# Reshaping a minibinder against a Bacillota toxin-antitoxin protein

The target was a toxin-antitoxin system protein from Bacillota, or possibly one domain of it. Its binding site was mostly helical, with a hydrophobic surface bordered by polar residues, a little strand and the C-terminal tail.

Target sequence: MKIHFAYYNQYKNGIDIAFSDNTLLFLSCAEAEKNLHTTPNSQRLIDNLAIDNPLMYAALALDCELQAWADAMDEDWSS

The starting minibinder, 94 residues long: SEKAAFVAEHPDLYLMVRKFQKNKKMWKKFLDILIELAKNSERFKSGIYRFPDEDEVYTGEELIELLEEFRDAENPLDVDAEDVLFIMVAVGNN

A model of the two together, with the target as the first chain:
């Protein structure tokens, strides 16, 4: 079961996800970010990811990678 | 230029790609996710794409091969971030 489409729903602040088997899921950004530790910088980038590339946001959220993504955005120097 | 205009349409995504280039662990994770999303989209794989300011045309399957090369690059900083951004946006539009 793979993500087929993902669209940002500004009225519900979440992502409408369609899977390849026609299963539908609503992913609340509030719930996905509930335990996320962010700075103003990383939070802005994650908010804009949900809007600009909801497919990537959905994949990260479902794979539990949003925290690692946020941490990477806040690194002052990375190798 | 067409490349500059494209980057200007996606400034935060571009910043994210640039950040990942400096972090090999996150670079590989990011590209693994992007590759999986691309491979799961028949619409993307059969699509025809042209990078900004270039004449050469690629299929989505050829773009997946490029992503695999970028993921496996010895130094991610040698990869053109604008190319990764383009593919990321193309995958997200499908």
């Amino acid at each position: 079961m793979k993500i087929h489409f993902a669209y940002y729903n500004q009225y519900k602040n979440g992502i409408d996800i369609a899977f390849s088997d026609n299963t539908l899921l609503f992913l609340s950004c509030a719930e996905a970010e509930k335990n996320l530790h962010t700075t103003p910088n990383s939070q802005r980038l994650i908010d804009n990811l949900a809007i600009d590339n909801p497919l990537m946001y959905a994949a990260l959220a479902l794979d539990c990678e949003l925290q690692a993504w946020a941490d990477a955005m806040d690194e002052d120097w990375s190798s | 230029s067409e490349k500059a205009a494209f980057v200007a349409e996606h400034p935060d995504l571009y910043l994210m790609v640039r950040k990942f280039q400096k972090n090999k662990k996150m670079w590989k994770k990011f590209l693994d996710i992007l590759i999986e999303l691309a491979k799961n989209s028949e619409r993307f794989k059969s699509g025809i794409y042209r990078f900004p300011d270039e004449d050469e045309v690629y299929t989505g399957e050829e773009l997946i091969e490029l992503l695999e090369e970028f993921r496996d690059a010895e130094n991610p900083l040698d990869v053109d971030a604008e190319d990764v951004l383009f593919i990321m946006v193309a995958v997200g539009n499908n």

All structures here were computed, and every effect on binding was a judgement drawn from the modelled interface, not a measurement. Each mutant carried replacements in the binder and was compared with the parent, the best design up to that point.

## Helix 2 and its surroundings

The first mutant, F20Y/Q21M/M88W, was predicted to impair binding severely. In the parent, F20 in helix 2 lay against the target's W69, A72 and M73, while Q21 had no lasting contact. M88 in helix 6 touched the target's M56 and made a backbone hydrogen bond to N53. The mutant could not be placed reliably. An added hydroxyl or a bulky indole may have fitted poorly, but the replacements were not separated.

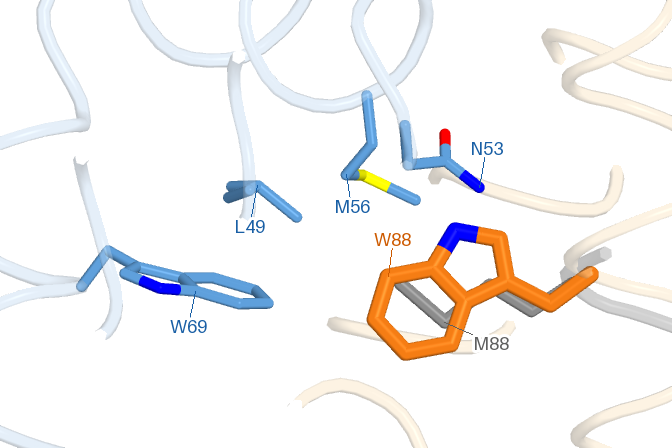
M88W near the target's L49, N53, M56 and W69, with the old side chain gray, the new one orange and target residues blue. The close-ups each come from a single predicted structure, whose polar contacts are dashed; only those that persist from model to model count as bonds in the text.

D12E/L13V/N94R was predicted to diminish binding. In helix 2, E12 kept the salt bridge to the target's R44 but lost the hydrogen bond D12 had made to N48. The shorter V13 still touched the target's D52 but no longer reached N53. Gains elsewhere, including a hydrogen bond from the terminal R94 to the target's Y7, apparently did not compensate.

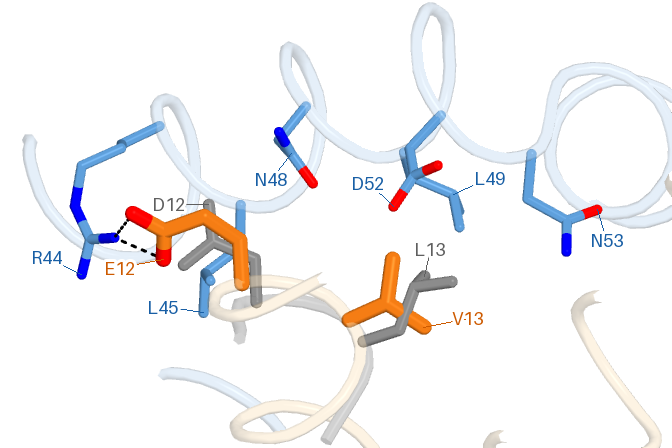
D12E and L13V beside the target's R44, L45, N48, L49, D52 and N53.

D12E/N40S/F51L was also predicted to be damaging. S40 touched the target's K2 as N40 had, and loop position 51 stayed out of steady contact. E12 again lacked the hydrogen bond to the target's N48, so glutamate's extra length was a plausible shared cause, though never tested alone.

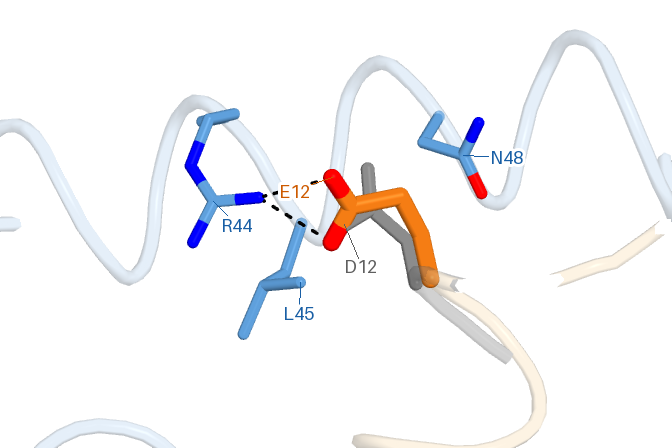
D12E with the target's R44, L45 and N48.

E9Q/L15E/L77Q was predicted to improve binding and became the parent. L15 in helix 2 had simply rested against the target's L45. Glutamate kept that contact and added a salt bridge to R44, while binder positions 9 and 77 had no steady contact before or after. The new charge pair was the likeliest explanation, although this mutant did not isolate it. Meanwhile, K19 lost its hydrogen bond to the target's E75 backbone, and F20 lost touch with A72.

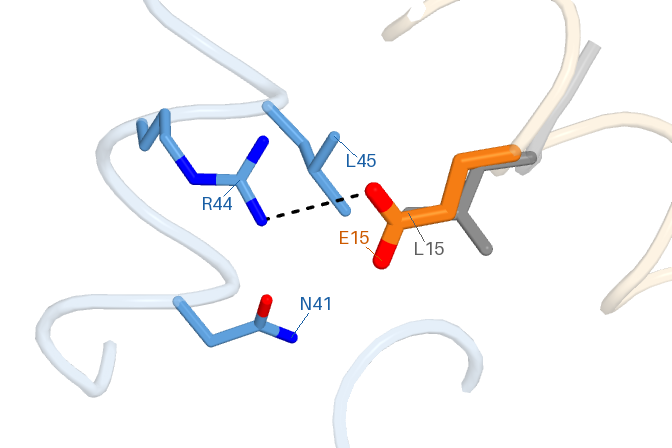
L15E alongside the target's N41, R44 and L45.

## Helix 3 and the polar rim

On its own, M26F was predicted to be highly damaging. M26 in helix 3 had leaned on the target's A72, and with phenylalanine there, no dependable binding arrangement emerged. A rigid ring may have been harder to accommodate in this parent than flexible methionine.

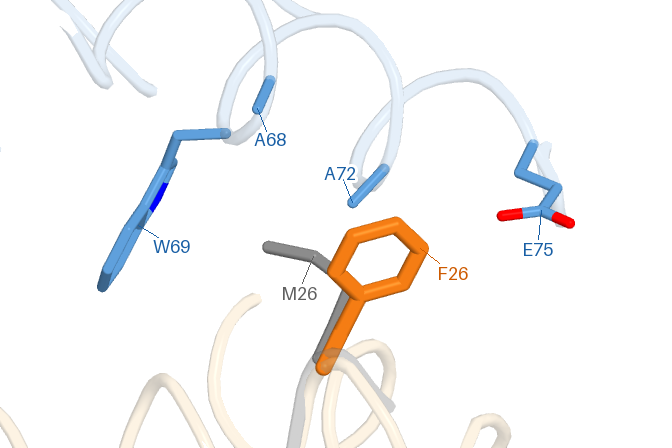
M26F laid onto the earlier design's pose, near the target's A68, W69, A72 and E75.

For D12E/F20Y/L37M, the prediction was a steep drop in binding. The parent's D12 had engaged the target's R44 and N48, F20 had covered W69 and M73, and L37 in helix 3 had nestled against L55, M56 and A59. The mutant's position on the target was uncertain. Both D12E and F20Y had appeared in weaker mutants already, but none of the three could be singled out.

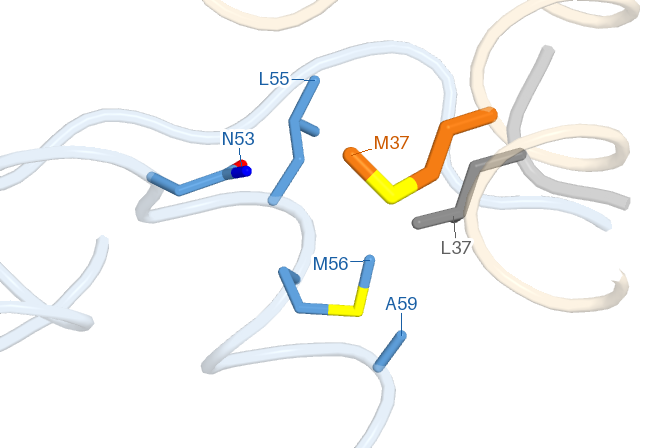
L37M next to the target's N53, L55, M56 and A59.

H10D/K29Y/F30H was predicted to diminish binding sharply, and yielded no trustworthy complex. H10, in a loop, had hydrogen-bonded to the target's D52, so aspartate would have brought like charges together. In helix 3, tyrosine could not reproduce K29's salt bridge to the target's E65, and histidine was a polar substitute for F30 against M56 and W69. Any of these could have contributed.

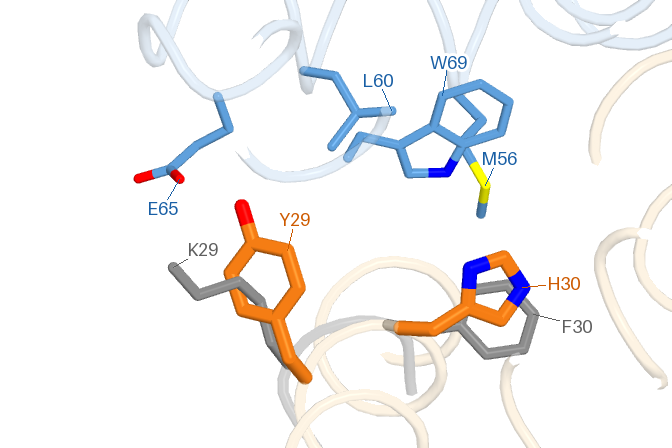
K29Y and F30H facing the target's M56, L60, E65 and W69.

K19R was predicted to impair binding greatly. Both lysine and arginine, in helix 2, lay against the target's M73 and hydrogen-bonded to its backbone. The contacts did not explain the loss.

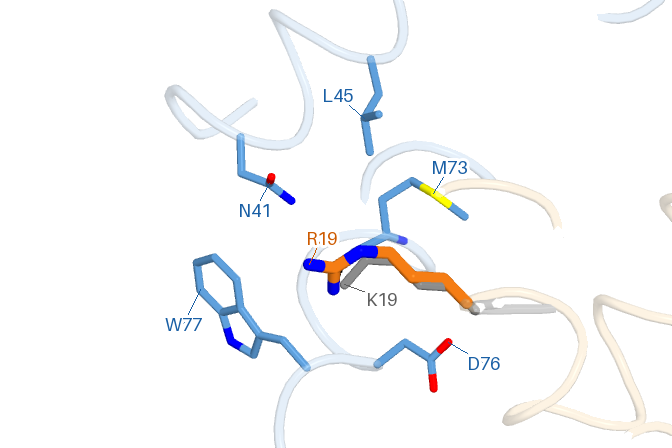
K19R among the target's N41, L45, M73, D76 and W77.

With H10I/K22R, binding was again predicted to fall steeply, and the binder found no convincing placement. Isoleucine could not supply H10's hydrogen bond to the target's D52, whereas K22 in helix 2 had only grazed S79. That made position 10 the more obvious suspect, without clearing R22.

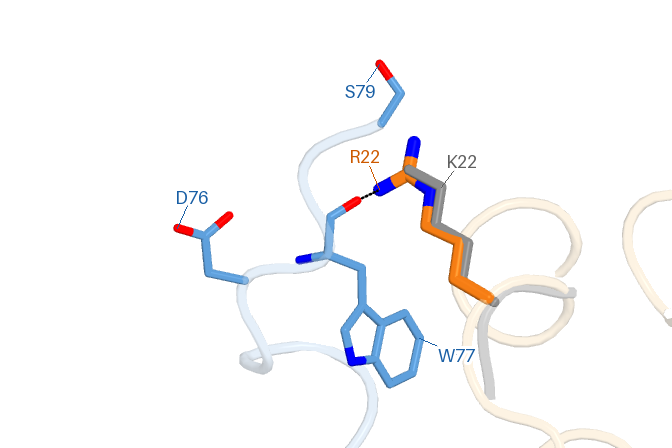
K22R near the target's D76, W77 and S79.

## Along the hydrophobic face

D12G/M26F was predicted to boost binding strongly and took over as the parent. G12 gave up the salt bridge to the target's R44 and the hydrogen bond to N48, and only brushed L45 and N48. Where M26 had met just the target's A72, F26 also reached W69 and W77. The binder's K19 and N23 joined it around W77, and the hydrogen bond to the target's E75 passed from N23 to K19, which bound the backbone.

Since M26F alone had been predicted to damage the same parent, the ring's effect depended on D12G. Perhaps removing the aspartate let the binder settle differently while E15 held the target's R44. D12G was never tried alone.

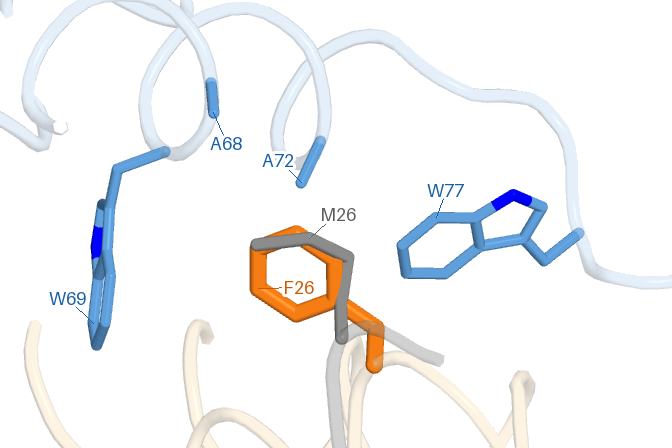
M26F with the target's A68, W69, A72 and W77.

I33L/L37I/R43K was predicted to be very damaging. In helix 3, I33 had contacted the target's M56, and L37 had met L55, M56 and A59. R43 in helix 4 had only skimmed the target's F5 and Y7. No reliable complex was obtained. Because leucine and isoleucine differ only in branching, the result may have reflected a demand for exact shape, though R43K could also have mattered.

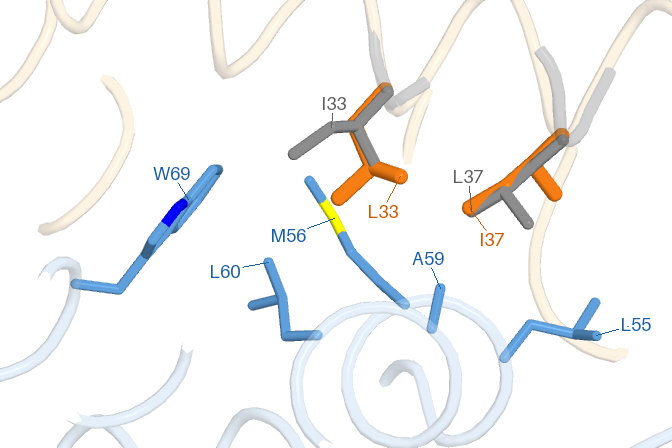
I33L and L37I by the target's L55, M56, A59, L60 and W69.

## Around the target's L45

L13F/M16L was predicted to weaken binding drastically, leaving the binder without a settled position. L13 had sat against the target's D52 and N53, and M16 had reached from helix 2 in among L45, L49, W69 and M73. Either a larger ring or a branched side chain could have upset that fit.

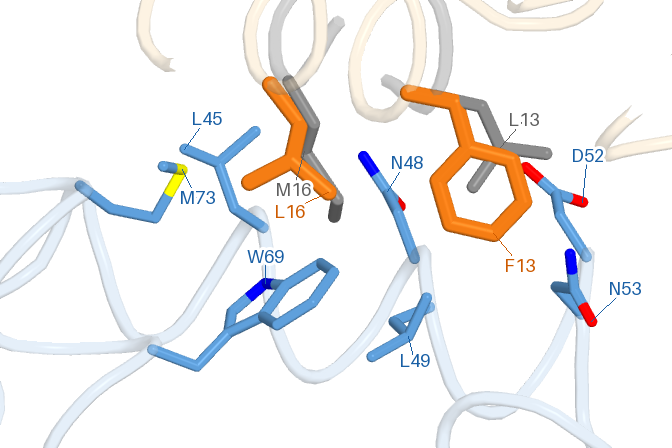
L13F and M16L amid the target's L45, N48, L49, D52, N53, W69 and M73.

The reversion E15L was predicted to impair binding heavily, with no credible complex. E15 had paired with the target's R44 and touched L45. Leucine had been workable in the starting design, but D12 had then supplied a salt bridge to R44. With G12 in place, E15L removed the remaining acidic partner, which probably explained its cost.

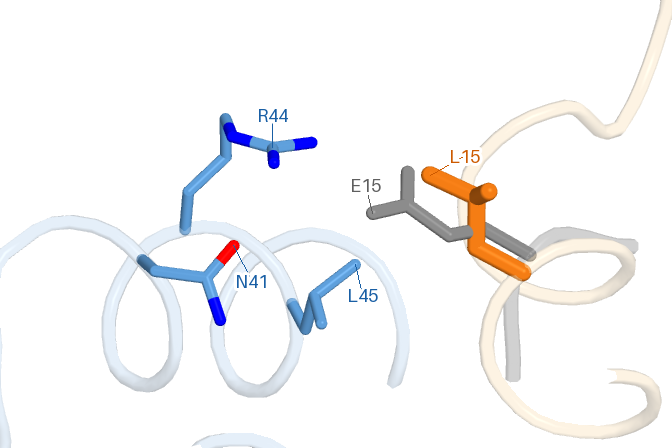
E15L beside the target's N41, R44 and L45.

M16L alone was predicted to be severely damaging, and its docking was again unresolved. It was therefore enough to account for the L13F/M16L result, leaving L13F unjudged. Methionine's long, unbranched chain probably fitted between the target's L45, L49, W69 and M73 in a way leucine could not.

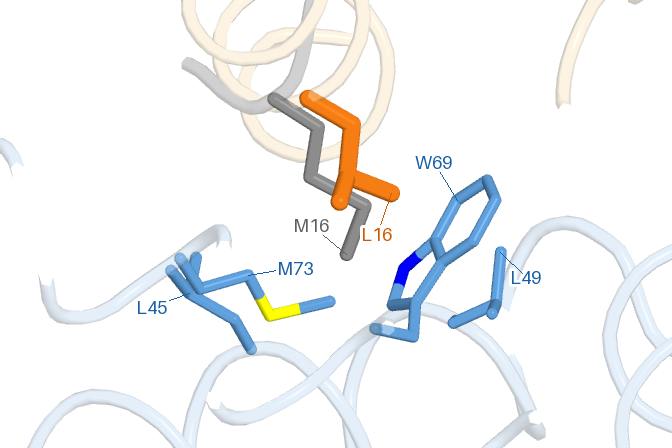
M16L surrounded by the target's L45, L49, W69 and M73.

E15W was predicted to diminish binding greatly and gave no well-defined complex. Tryptophan offered ample surface for the target's L45 but no charge for R44. Together with E15L, this suggested that hydrophobic bulk could not stand in for the salt bridge.

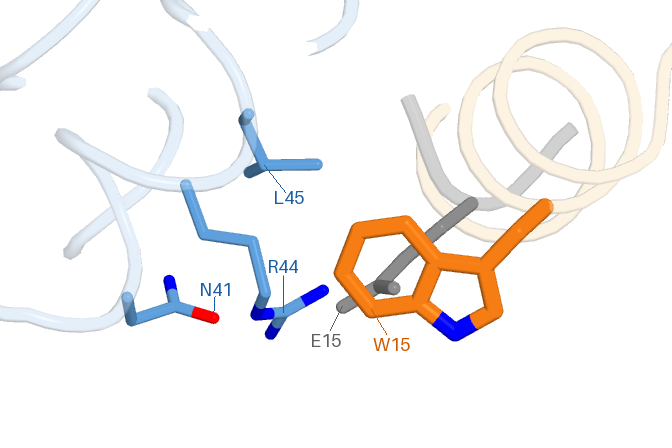
E15W near the target's N41, R44 and L45.

## Around the target's M56

M88F was predicted to be advantageous and was carried forward. In this parent, M88 had offered only its backbone hydrogen bond to the target's N53. F88 kept that bond and laid its ring against N53 and M56, while the binder's H10 lost some contact with D52. The ring plausibly filled space that methionine had left open. The larger tryptophan, tried earlier only with other replacements, could not be compared directly.

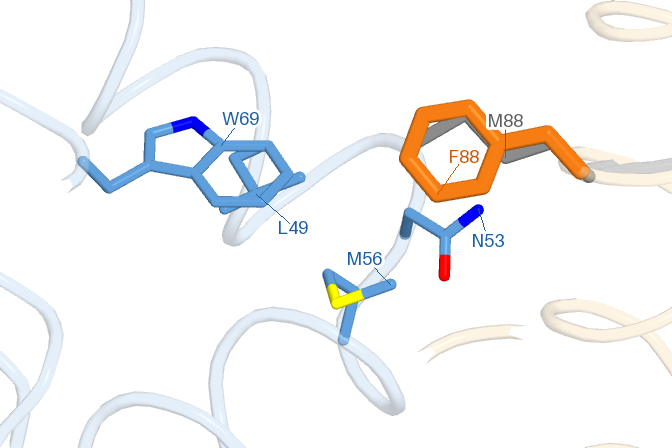
M88F with the target's L49, N53, M56 and W69.

K22R/F26I/L37F was predicted to impair binding severely, and could not be docked with any certainty. In the parent, K22 had touched the target's W77, F26 had spanned A68, A72 and W77, and L37 had met L55, M56 and A59. Isoleucine may have been too small at 26, or phenylalanine too large at 37, but their effects could not be disentangled from K22R.

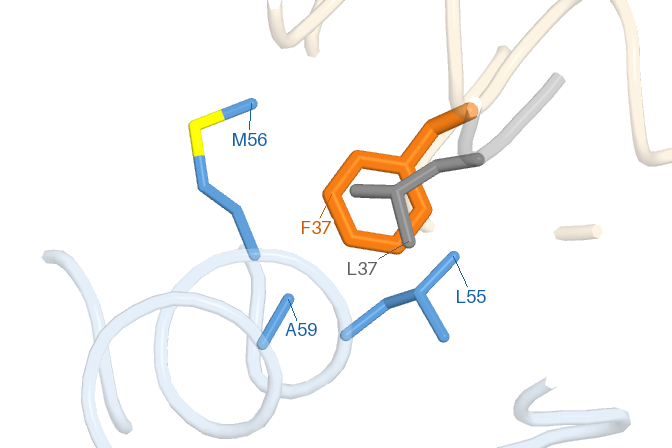
L37F facing the target's L55, M56 and A59.

## What this target wants from a binder

The best design, E9Q/D12G/L15E/M26F/L77Q/M88F, had a confidently modelled interface and was predicted to bind far better than the starting one.

Final sequence: SEKAAFVAQHPGLYEMVRKFQKNKKFWKKFLDILIELAKNSERFKSGIYRFPDEDEVYTGEELIELLEEFRDAENPQDVDAEDVLFIFVAVGNN

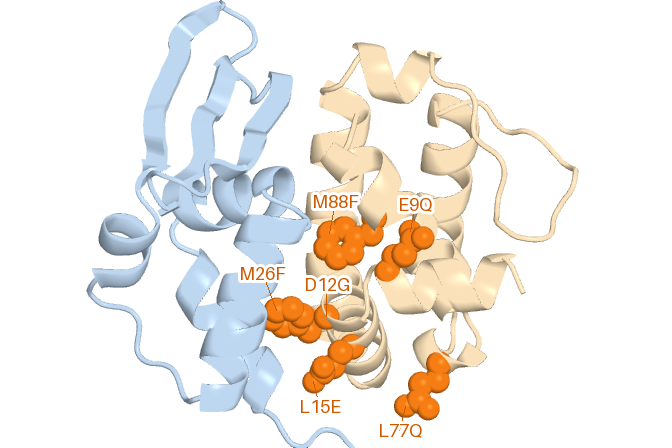
The whole final complex, with the target pale blue, the binder pale orange and side chains that differ from the start as orange spheres.

The predictions favored a closely fitted hydrophobic core. Flexible M16 reached the target's L45, L49, W69 and M73, flanked by aromatic F20 and F30 against W69. The binder's I33, L34, L37 and F88 gathered around the target's M56. Phenylalanine at 26 met the target's A68, A72 and W77, but was favored only together with G12.

At the rim, they favored an acidic side chain at 15 for the target's R44 and lysine at 19 for the M73 and E75 backbone. The binder also retained H10's hydrogen bond to the target's D52 and K29's salt bridge to E65, though neither was tested alone.

The clearest things to avoid were leucine at 16, arginine at 19, and hydrophobic residues at 15 once D12 was gone. Mutants containing D12E, F20Y, K22R or any replacement of H10 or L37 were also disfavored, but always in combination, so those warnings were less certain.